# A helical minibinder against RutB

The target is RutB, a peroxyureidoacrylate/ureidoacrylate amidohydrolase from Bacillota. The site combines one face of a helix with a neighboring loop.

Target sequence: MNDTVLIIIDIQNMYFEEGSYKLFDADEASLKAAKILNHFRSKNLPVIYIKHLFKDNKITKQELMRKCEIHKNVMPVHGETIIEKNYPSSFLNTDLKTCLDDLKASKLVVAGMMSHMCIDTTVRAAQNYGYDVTVLEDACTTKNLNTKNGEIHASVVHDVFMASLNGTFARVMTVDEYIGAENQQ

Starting minibinder, 69 residues: MSEEKKETVKEFYYLMKEQYKLLKKVSPDLSKETINKIFRRYFDYQVDKMGLSDLSPEFLNMIFELAKQ

All structures and outcomes described here are computed predictions, not laboratory measurements.

The target helix presents Leu31, Ala34, Lys35, Asn38, Arg41 and Ser42, while the loop contributes Lys72, Asn73 and Met75 through His78. The binder covers them with its first two helices and their connecting loop. Each mutant is built on and compared with the current lead, the best design so far.

## Around target Asn38

Following p.Ser27Asn, predicted binding is greatly reduced. Ser27, in the binder's loop, rests against target Asn38 and hydrogen-bonds to it. The longer amide may fit poorly in these surroundings, but the mutant cannot be placed reliably, so its contacts are unknown.

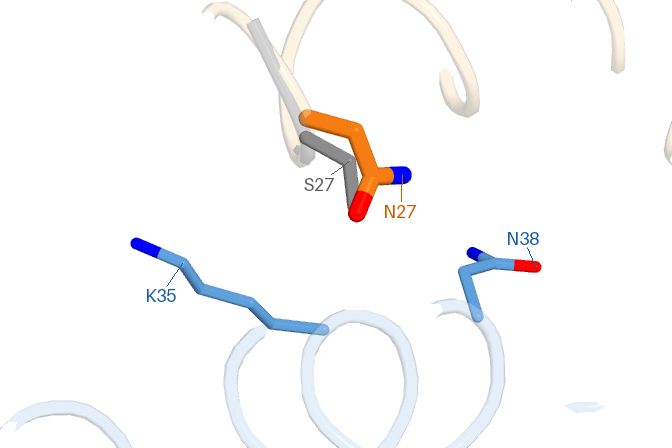
The p.Ser27Asn mutation, with the old side chain gray, the new one orange, and target Lys35 and Asn38 blue. In every panel, a dashed line is a polar contact in that particular model; the discussion ignores those that don't recur across predictions.

If p.Leu30Glu is tested, it should come out behind the current lead. Binder Leu30, also in the loop, grazes target Asn38 and Ser42. Glutamate grazes only Ser42, and binder Ser27 loses its hold on Asn38, suggesting that a charge here unsettles the loop.

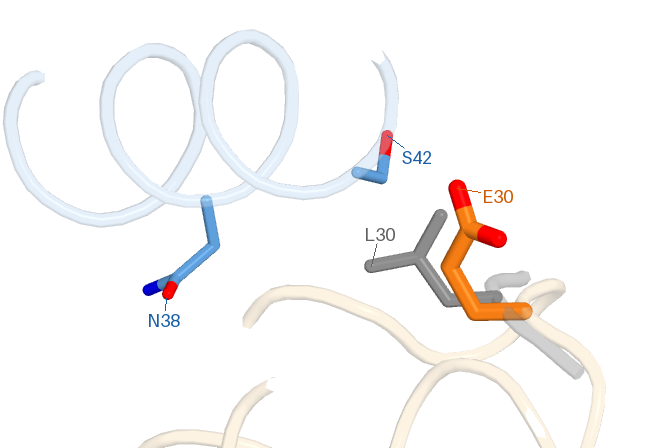
The p.Leu30Glu mutation beside target Asn38 and Ser42.

For p.Leu23Ile + p.Ser27Asn + p.Ile38Gln + p.Tyr42Arg, the predicted effect on binding is favorable, and this mutant becomes the current lead. In the binder's first helix, Ile23 touches target Asn38 more lightly than leucine does. Binder Asn27 hydrogen-bonds to Asn38 and to the backbone of target Lys35. In the second helix, Gln38 gives up isoleucine's packing on target Ser42 but bonds to the Asn38 backbone. Binder Arg42 also bonds to Asn38 and keeps tyrosine's contacts with target Met75 and Val77, despite lying near the positive target Arg41.

Binder Leu15, Gln19 and Gln46 gain packing on the target loop as well. Surrounding an amide with polar partners plausibly helps, but no single mutation can take the credit. Asn27, damaging alone, is acceptable in this company.

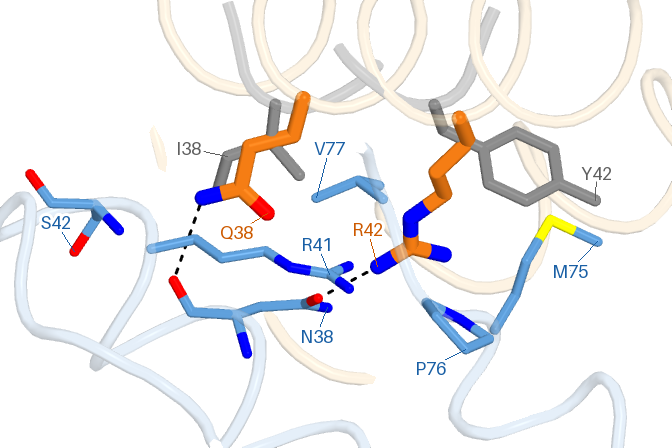
The p.Tyr42Arg and p.Ile38Gln mutations with target Asn38, Arg41, Ser42, Met75 and Val77.

In the computational screen, p.Arg42Glu is predicted to weaken binding. Glutamate replaces an apparent repulsion with a salt bridge to target Arg41, but forfeits the hydrogen bond to target Asn38. Binder Asn27 also loses its bonds to target Lys35 and Asn38. The new ion pair seems to be worth less than the network it disrupts.

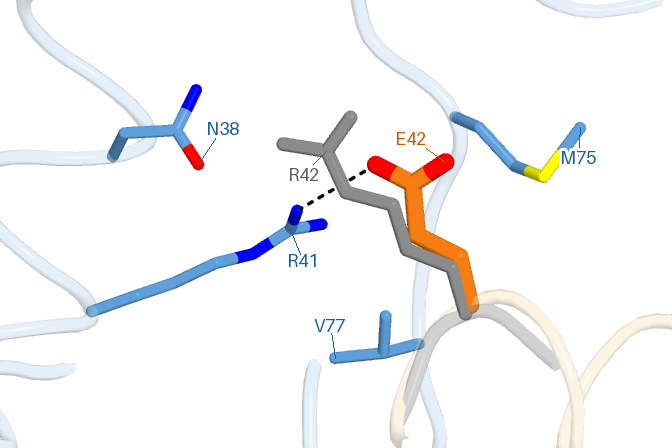
The p.Arg42Glu mutation among target Asn38, Arg41, Met75 and Val77.

Following p.Ile23Val, modelled binding is reduced. Either side chain only brushes target Asn38, but with valine, binder Val26 leaves target Leu31 and binder Asn27 leaves target Lys35. Isoleucine's extra carbon may help position these neighbors.

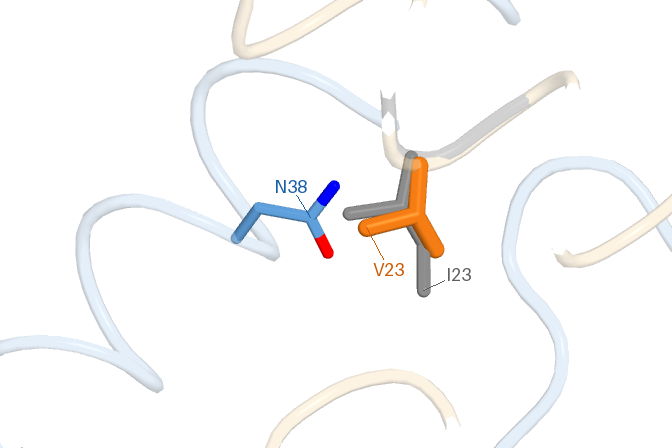
The p.Ile23Val mutation next to target Asn38.

If p.Leu30Arg is tested, it should fall far behind the current lead. Arginine merely skims target His39 and Ser42, while binder Val26 loses target Leu31 and Ala34, and binder Asn27 loses its bond to the target Lys35 backbone. Charge of either sign at position 30 appears to disturb nearby contacts.

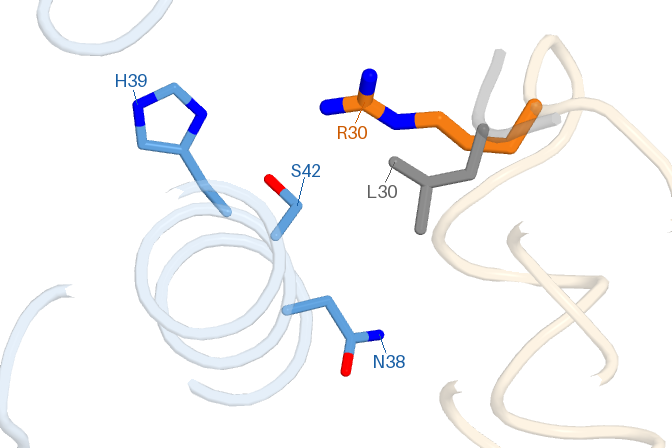
The p.Leu30Arg mutation near target Asn38, His39 and Ser42.

## The target loop and the rim of the site

When p.Tyr45Phe is evaluated, the computed verdict is unfavorable. Both rings, projecting from the binder's second helix, lie against target Pro76, Val77 and His78. The hydroxyl seems to matter, but the contacts do not show why.

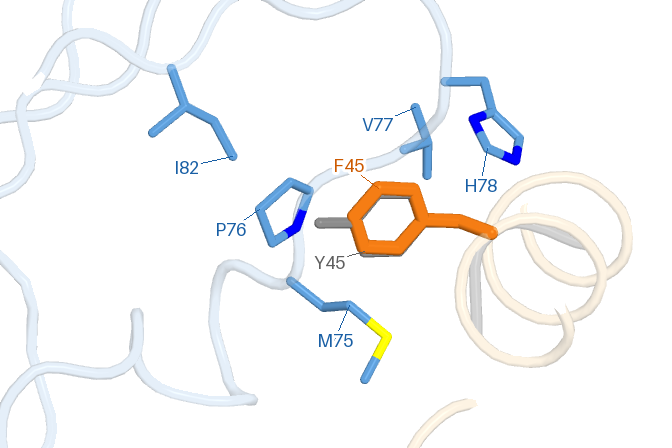
The p.Tyr45Phe mutation with target Met75, Pro76, Val77, His78 and Ile82.

The screen predicts that p.Glu18Asp leaves binding about the same. Glu18, in the binder's first helix, forms a salt bridge with target Lys72, whereas the shorter aspartate makes no lasting contact. The bridge probably contributes little, as is common for ion pairs exposed to water. The current lead keeps glutamate.

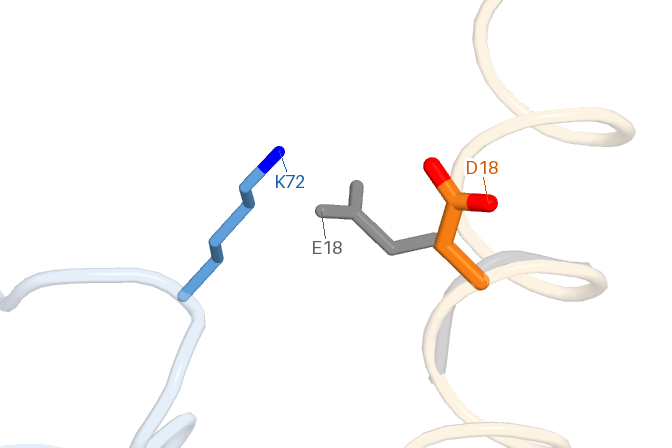
The p.Glu18Asp mutation opposite target Lys72.

Following p.Leu30Phe, predicted binding is enhanced, and the mutation joins the current lead. Phenylalanine settles against target Asn38 and Ser42, which leucine only just reaches. A broad, uncharged ring presumably covers this part of the helix better. Binder Asn27 loses its bond to the target Lys35 backbone here too, so that bond appears dispensable.

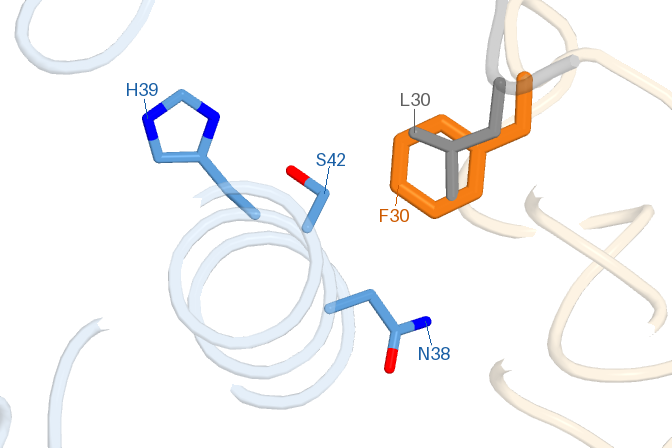
The p.Leu30Phe mutation beside target Asn38, His39 and Ser42.

If p.Arg41Ser is tested, it should come out roughly level with the current lead, and it is not retained. In the second helix, binder Arg41 touches target Val77 and bonds to the target His78 backbone, but sits near the target's own Arg41. Serine keeps only the Val77 contact. The lost bond and the relieved repulsion may cancel.

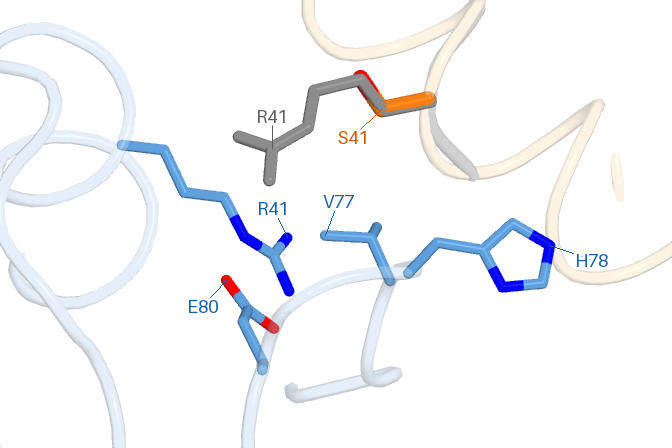
The binder's p.Arg41Ser mutation with target Arg41, Val77, His78 and Glu80.

## The binder's helical faces

For p.Leu15Ile + p.Gln19Asp + p.Leu22Tyr + p.Lys25Tyr, the predicted effect on binding is strongly unfavorable. In the current lead's first helix, Leu15 and Gln19 engage target Lys72 and Met75, Leu22 meets target Asn73, and Lys25 grazes target Leu31. The mutant has no trustworthy bound arrangement. A shorter, charged residue at 19 or a bulky ring at 22 could spoil the fit, but the effects cannot be separated.

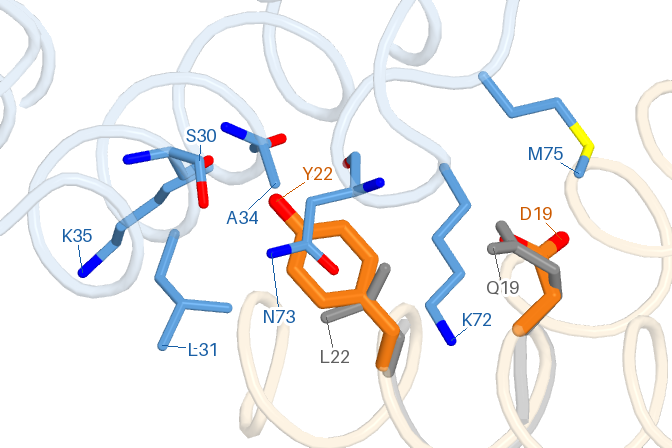
The p.Leu22Tyr and p.Gln19Asp mutations, laid onto the earlier design's pose, with target Leu31, Ala34, Lys72, Asn73 and Met75.

In the screen, p.Leu15Tyr + p.Leu22Thr + p.Gln38Trp + p.Tyr45His is predicted to weaken binding sharply. It replaces binder Leu15, Leu22 and Tyr45, which all lie against the target loop, and removes the amide that bonds to the target Asn38 backbone. Crowding and lost packing are both plausible, but again the placement is too uncertain to tell.

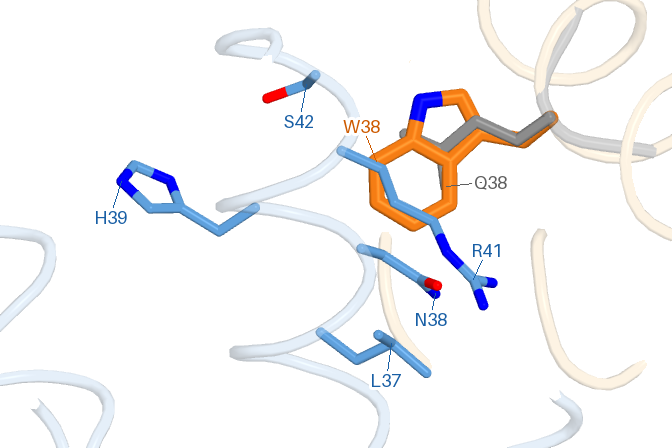
The p.Gln38Trp mutation, superposed on the earlier design's pose, with target Leu37, Asn38, His39, Arg41 and Ser42.

Following p.Arg42Lys, computed binding is essentially unaltered, and arginine stays. Lysine keeps the positive charge and the contact with target Met75 but lacks the bond to target Asn38, and binder Gln46 slips off Met75. That bond alone is therefore unlikely to explain why glutamate fares worse here.

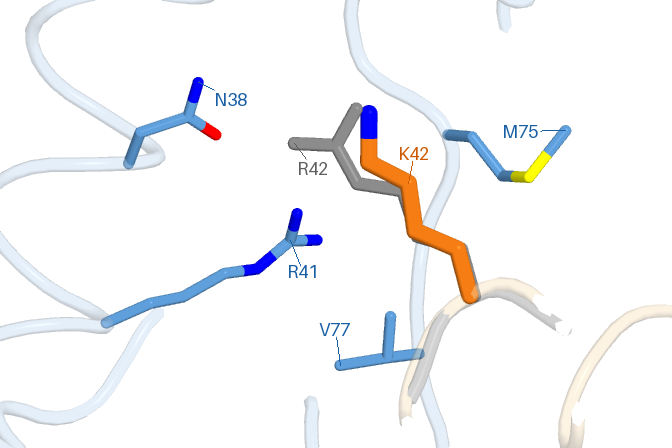
The p.Arg42Lys mutation among target Asn38, Arg41, Met75 and Val77.

If p.Lys25Ile is tested, it should about match the current lead. Binder Lys25 has only glancing contact with target Leu31, and isoleucine finds no steady partner, so little seems to be at stake.

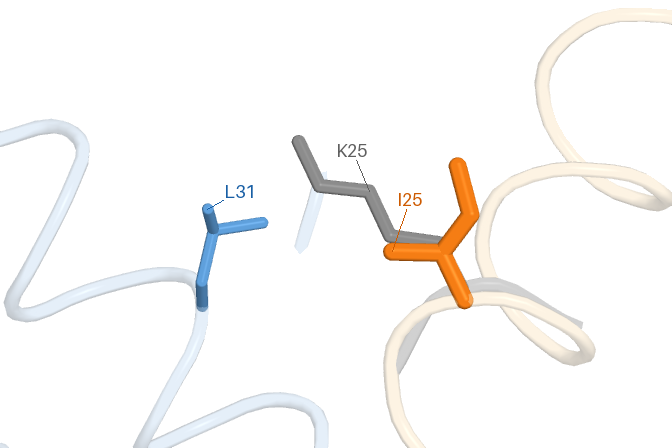
The p.Lys25Ile mutation near target Leu31.

When p.Lys25Leu is evaluated, the computed verdict is neutral. Leucine likewise loses the faint contact with target Leu31, suggesting that added hydrophobic surface here goes unused. The current lead keeps Lys25.

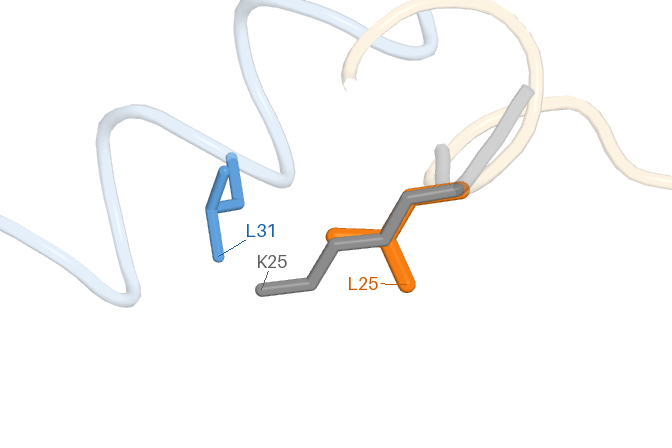
The p.Lys25Leu mutation near target Leu31.

## Between the target's helix and loop

The screen predicts that p.Leu15Ile + p.Gln38Ile + p.Arg41Glu + p.Arg42Leu leaves binding much the same, and the set is not carried forward. Binder positions 38, 41 and 42 lose their hydrogen bonds but between them still cover target Asn38, Arg41, Met75 and Val77. Binder Ile15 only skims Met75, and binder Met16 leaves it. Meanwhile binder Asn27 regains its bond to target Lys35, and binder Lys37 bonds to target Asn44 and the target Arg41 backbone. These gains may offset the losses.

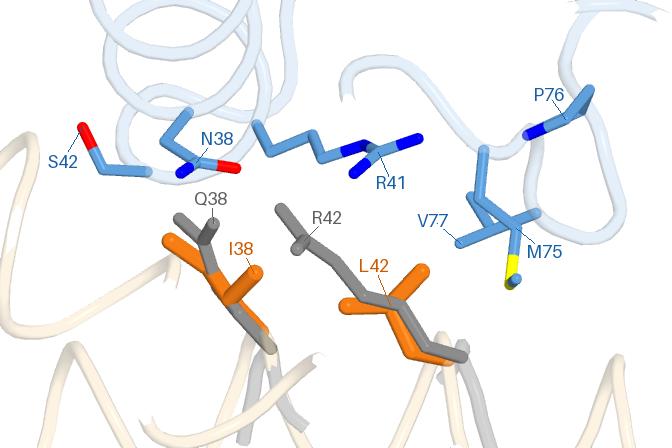
The p.Arg42Leu and p.Gln38Ile mutations with target Asn38, Arg41, Ser42, Met75 and Val77.

Following p.Ile23Leu + p.Gln38Ile + p.Arg42Tyr + p.Phe64Tyr, predicted binding is greatly reduced. Locally the contacts look ample: binder Leu23 and Ile38 press against target Asn38, and binder Tyr42 bonds to target Asn38 and Arg41. However, the bond from binder Gln38 disappears, binder Leu15 loses target Lys72, and binder Met16 and Gln46 lose target Met75. Position 64, in the third helix, has no stable target contact with either ring.

This mutant restores the starting residues at 23, 38 and 42 while keeping Asn27, so it echoes p.Ser27Asn alone. Asn27 may depend on those neighbors, although an effect of Tyr64 cannot be excluded.

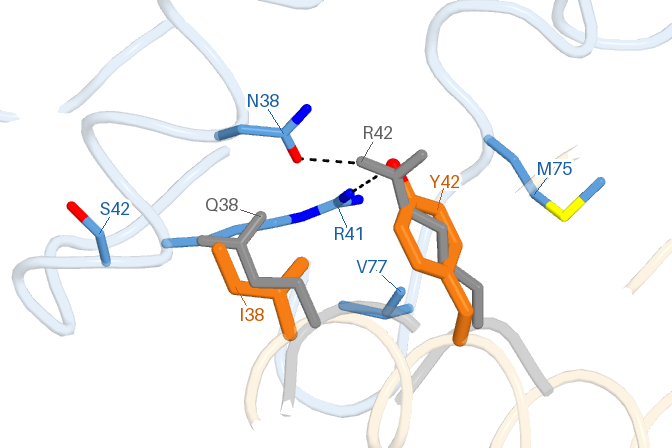
The p.Arg42Tyr and p.Gln38Ile mutations with target Asn38, Arg41, Ser42, Met75 and Val77.

## The interface as a whole

The best design carries p.Leu23Ile + p.Ser27Asn + p.Leu30Phe + p.Ile38Gln + p.Tyr42Arg. It is predicted to bind far better than the starting design, and its interface is modelled with confidence.

Final sequence: MSEEKKETVKEFYYLMKEQYKLIKKVNPDFSKETINKQFRRRFDYQVDKMGLSDLSPEFLNMIFELAKQ

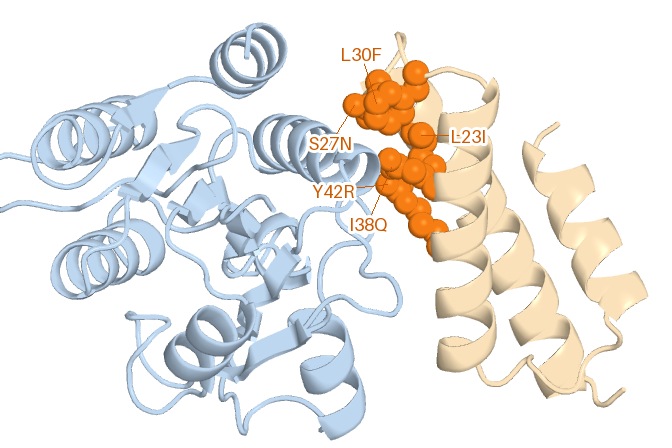
The final complex, with the target pale blue, the binder pale orange, and side chains that differ from the start as orange spheres.

Against the target helix, the predictions favor phenylalanine at binder position 30, isoleucine over valine at 23, and Asn27, Gln38 and Arg42 as a polar group around target Asn38. Binder Val26 supplies the adjoining hydrophobic contact. Against the target loop, they favor tyrosine at 45 and preserving the face formed by binder Leu15, Gln19 and Leu22, although these three are varied only in combinations.

Binder positions 18, 25 and 41 appear tolerant, and 42 accepts lysine or, with accompanying mutations, leucine. The predictions argue against charge at 30, glutamate at 42, extensive replacement of the residues facing the target loop, and Asn27 combined with the original Leu23, Ile38 and Tyr42. On this surface, keeping both helix and loop engaged appears to matter more than adding a salt bridge.